# An antibody Fv against a putative Neisseria thioesterase

The starting design is an antibody Fv that rests both chains on a putative thioesterase domain-containing protein from Neisseria chenwenguii. All structures and binding effects here are computed, not measured.

Target: MNADTVCAQILQDALLRYIPAVRTLGIRVLTADPRSVSLLLPLAENANHHTLFGGSSALAATLCGWAMTHLLCPDADGNIVIQNSKIRYLRPAFSDGTVSARITDEAAVAQFHEDFVTKGKAKIDIAVEIRSGGELATAFEGRYVALKR

Starting design: VH: DVQLQESGPSLVKPSQTLSLTCSVTGDTKKVKRVSWIRKFPGNRLEYMGYVRDDGYTLYNPSLKSRISITRDTSKNQYYLDLNSVTTEDTATYYCANISSDYWGQGTLVTVSA VL: DIVLTQSPATLSVTPGNSVSLSCRASQSFLLLGHWYQQKSHESPRLLIKYAKTRMSGIPSRFRGRGRGTRFRLSINSVETEDFGMYFCQQNFFGRSTFGGGTKLEIK

Predicted complex (target, then binder):
């Protein structure tokens, strides 16, 4: 069993514990590592007129950014909230959504960690995409706040 | 400030259960999680697992079949049970709140016939 | 599981000289590596969190850096109080692991 599989299972368990709506919407973690997260947003539980419901897309994107922040800051122990967000619905999604976030800005992560250690509170901006059938369907940006418990 | 202190037997026979208590005093409401860590004779540290104040536990997979970490919030006590011990479980056992860097003094437990 | 490999196992140094301790993770991490010091008959003490953030009260001669799978702890101008064991640690969703340790001893 590789570390990506173990990481995804650990993250799935955390999401179900902290955010029970994950179970109701059928959202599953596909991959997770310290730099990236991808989730499955199943169409069957989240359809509106045969496409992904925009509300479910917004929730899944919000959750993905939350999950990425949780990966970056385990010490917050799930005490993570979103401060603001922006979402754009670019095209209909006719199949299951792949919801993904990736962090490449090392300076932002370093500042985030320093703020958390020194102030007990840190903010980070996370971009999230939803793809369906390989096509970009939804673009999302969120600002997340991690707080020491 | 917060103080953690381990207590329990210093000698346990093979195949028995090693049981330790972590008592937390001081500003106990700052302790949201208690972890158990052990140090083997060769100075190797092993993280064993934790329990949160809401009862959630996470265990090192290498110990998952043998370990139980529990709590009694009314007594501010946290418990480690390690089943079916062998001489390889001889170590100094620490309880800690890792996030705030509070550690107990450690207690040496020897597993010997 | 994630394995942390520390090197060297023992590092002998004359006080006043500088040293660097190395920790390599079996998998990549975004600044999640941590450094602990443990002196004889004492509990571990956190020095550096998230690869480079020094904890309150830790002297500036301790500096951490690292990225991906490689982390380093530097001690500039080692003092006699610095001798002891040093461990790198990662906490990946509460699945925490420690490196095997580096013993810093007087030359």
């Amino acid at each position: 069993m590789n570390a990506d599989t173990v990481c995804a299972q650990i993250l799935q368990d955390a999401l179900l514990r902290y955010i029970p709506a994950v179970r109701t919407l059928g959202i599953r973690v596909l991959t997770a590592d310290p730099r990236s997260v991808s989730l499955l947003l199943p169409l069957a539980e989240n359809a509106n007129h045969h496409t992904l419901f925009g509300g479910s897309s917004a929730l899944a994107a919000t959750l993905c950014g939350w999950a990425m922040t949780h990966l970056l800051c385990p010490d917050a122990d799930g005490n993570i909230v979103i401060q603001n967000s922006k979402i754009r619905y670019l095209r209909p999604a006719f199949s299951d959504g792949t919801v993904s976030a990736r962090i490449t800005d090392e300076a932002a992560v370093a500042q985030f960690h320093e703020d958390f250690v020194t102030k007990g509170k840190a903010k980070i901006d996370i971009a999230v995409e939803i793809r369906s059938g390989g096509e970009l369907a939804t673009a999302f940006e969120g600002r997340y706040v991690a707080l020491k418990r | 400030d917060v103080q953690l202190q381990e207590s329990g037997p210093s000698l346990v026979k093979p195949s028995q259960t090693l049981s330790l208590t972590c008592s937390v005093t001081g500003d106990t409401k700052k302790v949201k999680r208690v972890s158990w860590i052990r140090k083997f004779p060769g100075n190797r540290l092993e993280y064993m697992g934790y329990v949160r104040d809401d009862g959630y536990t996470l265990y090192n997979p290498s110990l998952k079949s043998r370990i139980s970490i529990t709590r009694d919030t009314s007594k501010n006590q946290y418990y480690l049970d390690l089943n079916s011990v062998t001489t390889e479980d001889t170590a100094t056992y620490y309880c800690a709140n890792i996030s705030s860097d509070y550690w107990g003094q450690g207690t040496l437990v020897t597993v010997s016939a | 599981d994630i394995v942390l490999t520390q090197s060297p196992a023992t590092l002998s140094v004359t006080p006043g000289n500088s040293v660097s301790l190395s920790c390599r993770a079996s998998q990549s991490f975004l600044l999640l590596g941590h450094w602990y010091q443990q002196k004889s008959h004492e509990s571990p003490r956190l020095l550096i969190k998230y690869a480079k953030t020094r904890m309150s009260g830790i002297p500036s001669r301790f500096r951490g850096r690292g990225r991906g799978t490689r982390f380093r702890l530097s001690i500039n101008s080692v003092e006699t109080e610095d001798f002891g064991m040093y461990f790198c640690q990662q906490n990946f969703f509460g699945r925490s692991t420690f490196g095997g340790g580096t013993k810093l001893e007087i030359k």

Numbering runs sequentially along each chain, without an antibody scheme. The heavy chain faces target Arg17, Tyr18, Asp77 and Arg149. The light chain covers a hydrophobic patch around target Cys7, Ile10, Pro34 and Leu71, and reaches Asp75 and the helix bearing His113 and Val117.

## Around target Asp77 and Pro34

Does heavy-chain I98R with light-chain L32G reduce predicted affinity? Ile98 has no stable contact, while Leu32 grazes target Leu71, Leu72, Pro74 and His113.

Result: No, predicted affinity seems to increase, and this mutant becomes the baseline. Arg98 forms a salt bridge with target Asp77, Gly32 makes no lasting contact, and light-chain Leu31 gains target Leu72 and Pro74. Either the charge pairing or the repacking could be responsible.

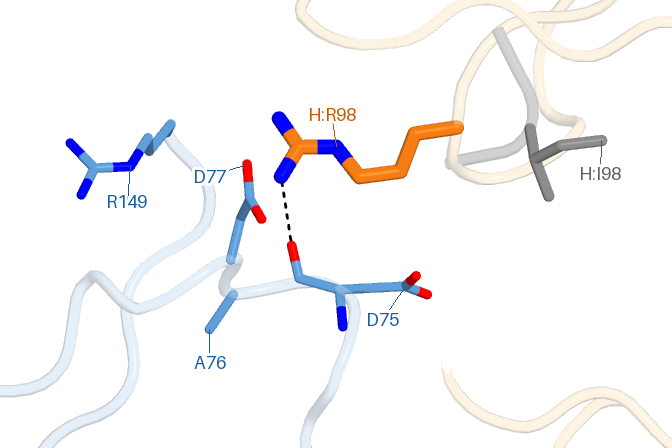
Heavy-chain I98R near target Asp75, Asp77 and Arg149, with the old side chain gray, the new one orange and target residues blue. Only one of the repeated predictions is pictured each time, with dashes for its possible hydrogen bonds; the discussion ignores those that don't recur across predictions.

If we make light-chain L30F/N91S, do we lose predicted affinity? Leu30 lies against target Cys7 and Pro34; Asn91 has no regular partner.

Result: No, predicted affinity is kept, and the baseline stays. Phe30 only brushes target Pro34 and Ser91 remains unengaged, so the larger ring apparently adds little in this pose.

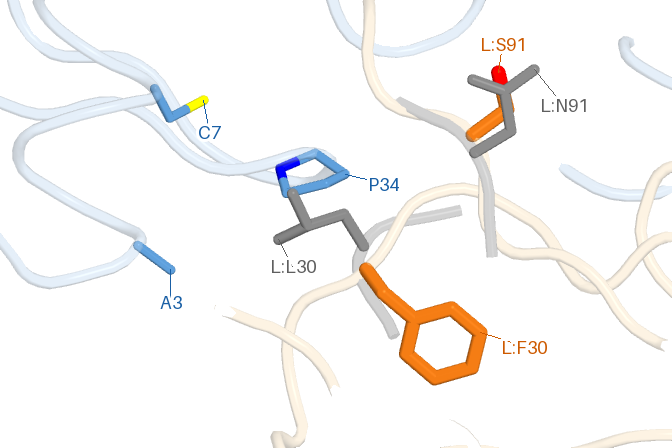
Light-chain L30F/N91S with target Ala3, Cys7 and Pro34.

## The charged loops and neighboring helices

If heavy-chain R98K/S99D and light-chain Y50H/R54Y were made, would you expect a stronger or weaker binder? Arg98 pairs with target Asp77, and Tyr50 covers target His113 and Val117. Ser99 and Arg54 skim target Lys148 and Val117, respectively.

Result: Much weaker, by prediction. No reliable pose emerges, so contacts cannot explain the loss.

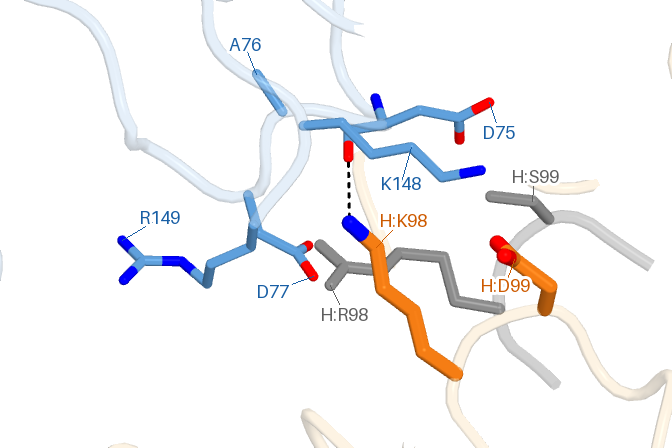
Heavy-chain R98K/S99D with target Asp75, Asp77 and Lys148.

Does heavy-chain K32V/R33T with light-chain F92K/F93L reduce predicted affinity? Lys32 meets target Arg149, and Arg33 grazes target Asp75. Both phenylalanines cover the hydrophobic patch, including target Ile10 and Leu71.

Result: Yes, predicted affinity seems to decrease sharply. Val32 keeps target Arg149, Thr33 hydrogen-bonds to target Asp77, and Leu93 stays on the patch, but Lys92 retains only target Cys7. Putting a charge where a ring covered nonpolar surface is a plausible cost.

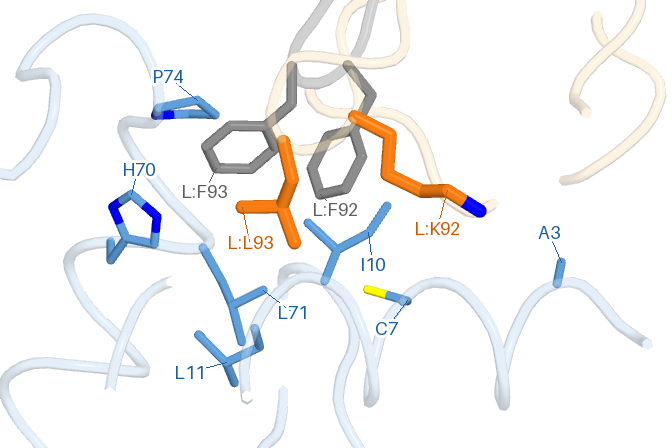
Light-chain F92K/F93L with target Cys7, Ile10 and Leu71.

If we make heavy-chain D101Y and light-chain R95F, do we lose predicted affinity? Asp101 forms a salt bridge with target Lys148, and Arg95 touches target Val6.

Result: Yes, predicted affinity falls steeply. The pose is uncertain, though tyrosine's inability to replace the salt bridge may contribute.

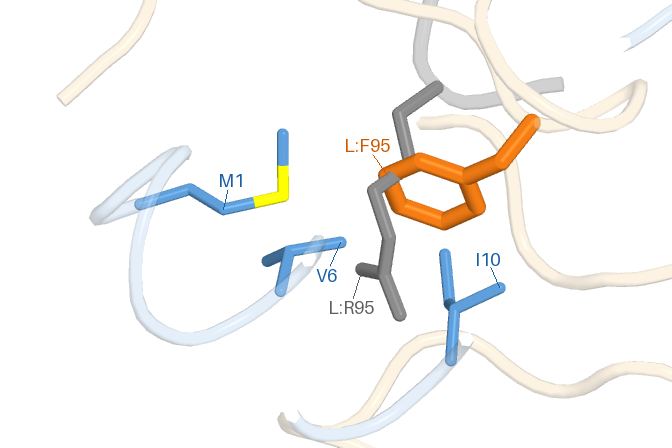
Light-chain R95F with target Met1, Val6 and Ile10.

If heavy-chain R33K and light-chain K49M/Y50Q/R95V were made, would you expect stronger or weaker binding? Arg33 skims target Asp75, with which Lys49 pairs. Tyr50 covers target His113 and Val117, and Arg95 meets target Val6.

Result: Far weaker in the prediction, with no dependable pose. Losing a charge pair and an aromatic ring together may be costly.

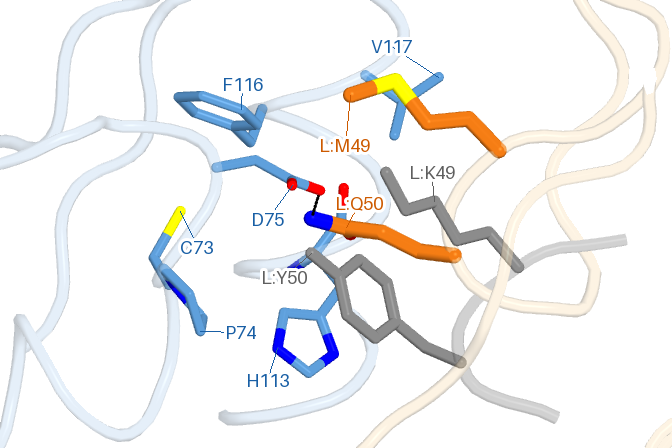
Light-chain K49M/Y50Q with target Asp75, His113 and Val117.

Does heavy-chain R52Y/D54S/R98H with light-chain F92I reduce predicted affinity? Both arginines pair with target Asp77, and Arg52 also hydrogen-bonds to target Tyr18. Asp54 is unengaged, and Phe92 covers the hydrophobic patch.

Result: Yes, predicted affinity seems to decrease. Tyr52 hydrogen-bonds to target Asp77, but both salt bridges vanish and Ile92 scarcely reaches target Cys7 and Ile10. Thinner packing, uncompensated charge loss or both could explain this.

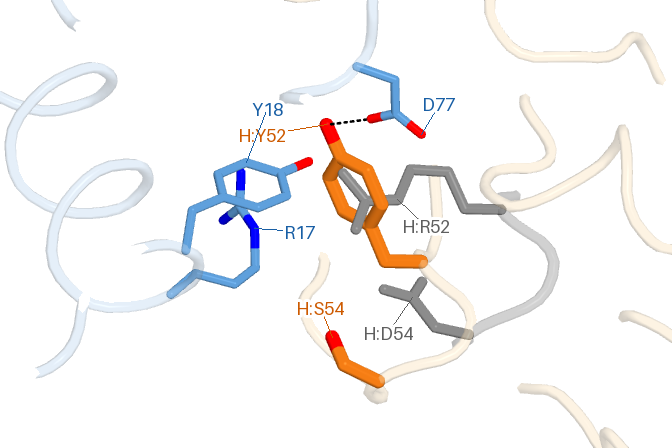
Heavy-chain R52Y/D54S with target Arg17, Tyr18 and Asp77.

## The light-chain loops and the target's His113 helix

If we make heavy-chain D54P and light-chain L30N/Y50K/T53Y, do we lose predicted affinity? Asp54 has no stable partner, and Leu30 touches target Cys7 and Pro34. Tyr50 and Thr53 together cover target His113, Glu114 and Val117.

Result: Yes, predicted affinity falls greatly. The mutant cannot be placed reliably, but asparagine and lysine may be poor replacements for two packing side chains.

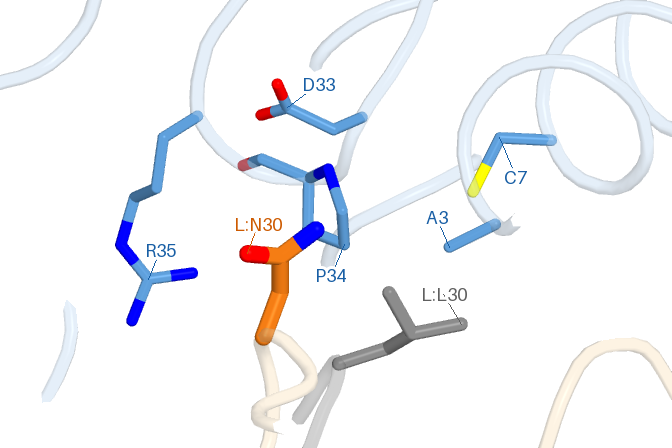
Light-chain L30N, laid onto the baseline's pose, with target Cys7, Pro34 and Arg35.

If light-chain L30F/G32L/T53V/F93L were made, would you expect a stronger or weaker binder? Leu30 meets target Cys7 and Pro34, and Gly32 is unengaged. Thr53 touches target Glu114 and Val117, while Phe93 covers target Ile10, His70, Leu71 and Pro74.

Result: Much stronger, by prediction, and this becomes the baseline. The pose shifts, seating Phe30 among target Pro34, Arg35, Leu72, Ile103, Glu106 and Val109. Val53 adds target His113, Leu93 fits against target Cys7, Ile10, Leu11 and Leu71, and Leu32 makes only glancing contacts. Since L30F and F93L brought no gain in earlier combinations, the benefit probably depends on the substitutions acting together in the new pose.

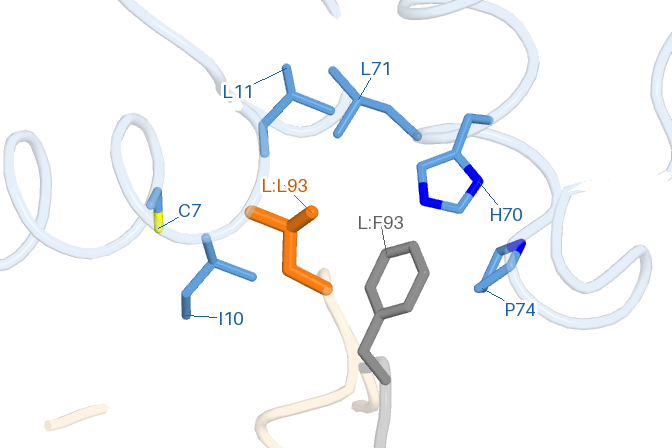
Light-chain F93L with target Cys7, Ile10, Leu11 and Leu71.

Does heavy-chain K29E/Y56Q with light-chain L31Y/V53Y reduce predicted affinity? Lys29 is unengaged, and Tyr56 meets target Arg17. Leu31 lies on target Glu106, Val109 and Ala110, and Val53 on target His113, Glu114 and Val117.

Result: Yes, predicted affinity seems to decrease substantially. Gln56 keeps its contact, but Tyr31 moves toward target Leu71 and Pro74, Tyr53 loses target His113 and Val117, and heavy-chain Arg98 loses its salt bridge. A ring at light-chain position 53 may be too bulky against the helix.

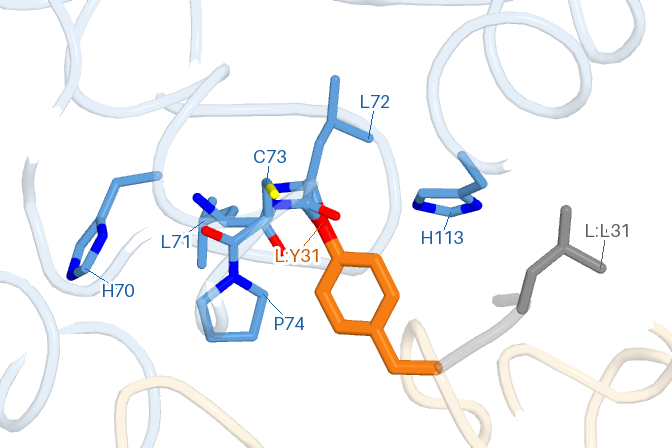
Light-chain L31Y, with the old binder laid onto the new pose, near target Leu71, Pro74 and His113.

If we make light-chain F29L/L31Y, do we lose predicted affinity? Phe29 grazes target Pro34, and Leu31 rests on target Glu106, Val109 and Ala110.

Result: No, we gain predicted affinity, and both substitutions enter the baseline. Leu29 still only brushes the target, while Tyr31 keeps leucine's partners and adds target His113. Light-chain Tyr50 gains a hydrogen bond to the backbone of target Asp75. The new ring may cover the helix more fully, though the previous mutant shows that its placement depends on context.

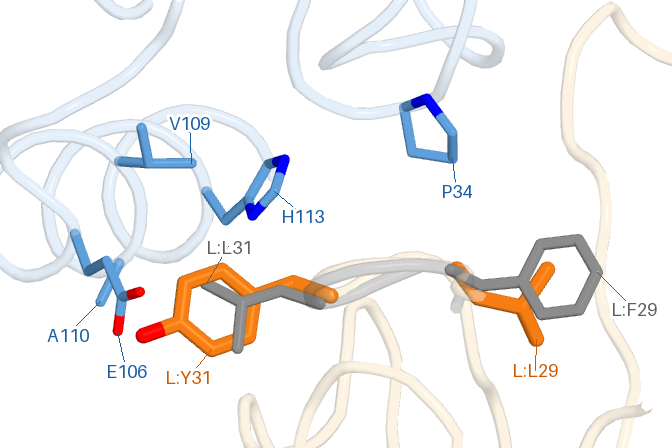
Light-chain F29L/L31Y with target Pro34, Glu106, Val109 and His113.

If heavy-chain D54S and light-chain L29N/Y31W/Y50W were made, would you expect stronger or weaker binding? Asp54 is unengaged, Leu29 skims target Pro34, and both tyrosines lie on the helix. Tyr50 also hydrogen-bonds to target Asp75.

Result: Far weaker, as modelled. Trp31 leaves the helix for target Pro34, Trp50 loses the hydrogen bonds, and light-chain Phe30 loses target Leu72, Ile103 and Val109. The larger rings probably disturb the fit.

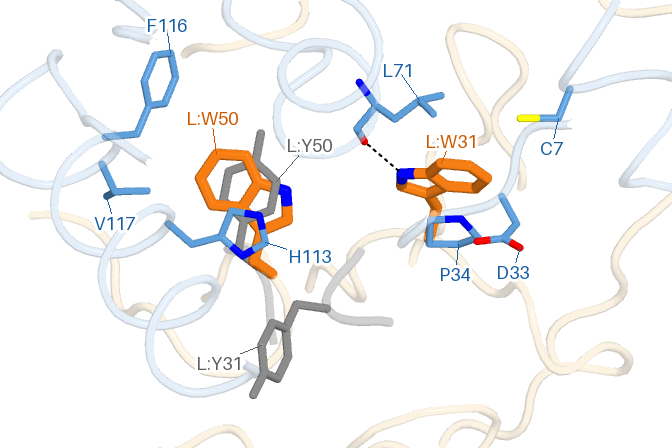
Light-chain Y31W/Y50W with target Pro34, His113, Phe116 and Val117.

## Around target Arg17 and Asp75

Does heavy-chain R52S/R98Y with light-chain N91S/R95L reduce predicted affinity? Arg52 and Arg98 pair with target Asp77, Asn91 hydrogen-bonds to target Asp75, and Arg95 touches target Ile10.

Result: No, predicted affinity seems steady, and the baseline stays. Those contacts disappear, but Tyr98 meets target Pro74, and target Arg17 gains a hydrogen bond with Ser52 and a salt bridge with heavy-chain Asp54. These may compensate.

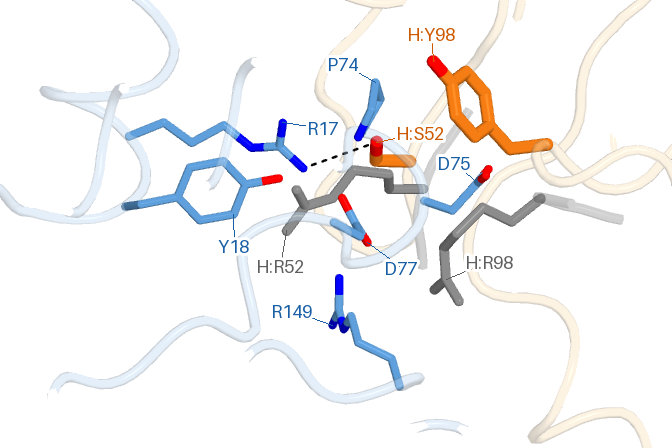
Heavy-chain R52S/R98Y with target Arg17, Pro74 and Asp77.

If we make heavy-chain T28S/R52S/R98N and light-chain F30Y, do we lose predicted affinity? Thr28 is unengaged, both arginines pair with target Asp77, and Phe30 sits among target Pro34, Leu72 and Val109.

Result: No, predicted affinity is kept, with the baseline unchanged. Tyr30 preserves the ring's packing and hydrogen-bonds to target Glu106. Heavy-chain Ser52 and Asp54 again engage target Arg17, possibly offsetting the lost salt bridges.

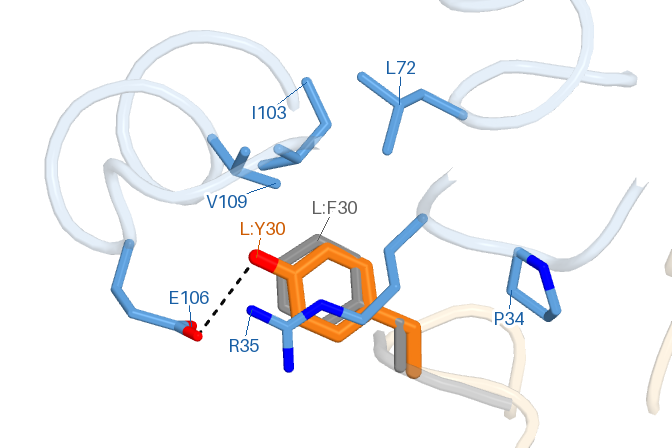
Light-chain F30Y with target Pro34, Leu72, Glu106 and Val109.

If heavy-chain Y56K and light-chain Y50L were made, would you expect a stronger or weaker binder? Tyr56 rests on target Arg17, while Tyr50 spans the target's Asp75 loop and His113 helix.

Result: Weaker, by prediction. Leu50 keeps only target His113, and heavy-chain Arg98 loses its salt bridge. Leucine's shorter reach and missing hydroxyl may matter, as may placing positive Lys56 against target Arg17.

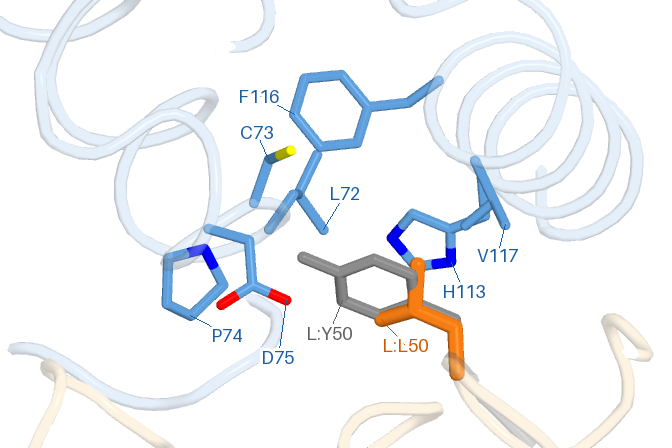
Light-chain Y50L with target Asp75, His113 and Val117.

## The whole interface

The best design carries heavy-chain I98R and light-chain F29L/L30F/L31Y/T53V/F93L, and is predicted to bind far better than the start.

Final design: VH: DVQLQESGPSLVKPSQTLSLTCSVTGDTKKVKRVSWIRKFPGNRLEYMGYVRDDGYTLYNPSLKSRISITRDTSKNQYYLDLNSVTTEDTATYYCANRSSDYWGQGTLVTVSA VL: DIVLTQSPATLSVTPGNSVSLSCRASQSLFYLGHWYQQKSHESPRLLIKYAKVRMSGIPSRFRGRGRGTRFRLSINSVETEDFGMYFCQQNFLGRSTFGGGTKLEIK

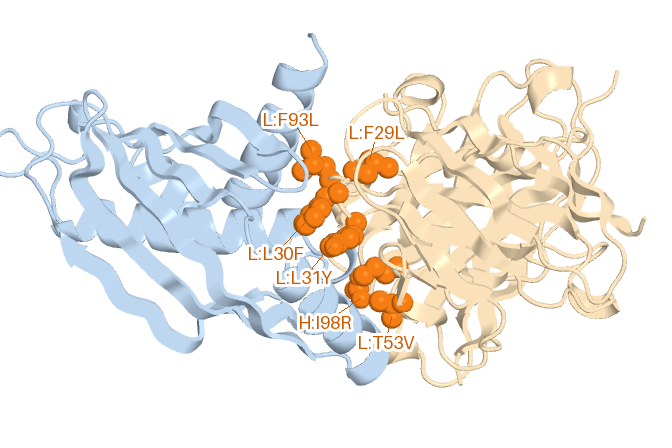
The final complex, with the target pale blue, the binder pale orange and side chains that differ from the start as orange spheres.

What does this target want from a binder? The predictions favor broad light-chain packing: phenylalanine or tyrosine at 30, Tyr31 and compact Val53 along the helix, and Phe92 with Leu93 on the hydrophobic patch. Light-chain Tyr50 links the helix to target Asp75, and every mutant replacing it fares worse, although none changes it alone.

The predictions also favor complementary charges: light-chain Lys49 for target Asp75, heavy-chain Asp101 for target Lys148, and heavy-chain Arg52 and Arg98 for target Asp77. Those arginines appear replaceable when heavy-chain Ser52 and Asp54 engage target Arg17 instead. Judging from combined substitutions, the light-chain choices to avoid are tryptophan at 31 or 50, tyrosine at 53, and lysine or isoleucine at 92.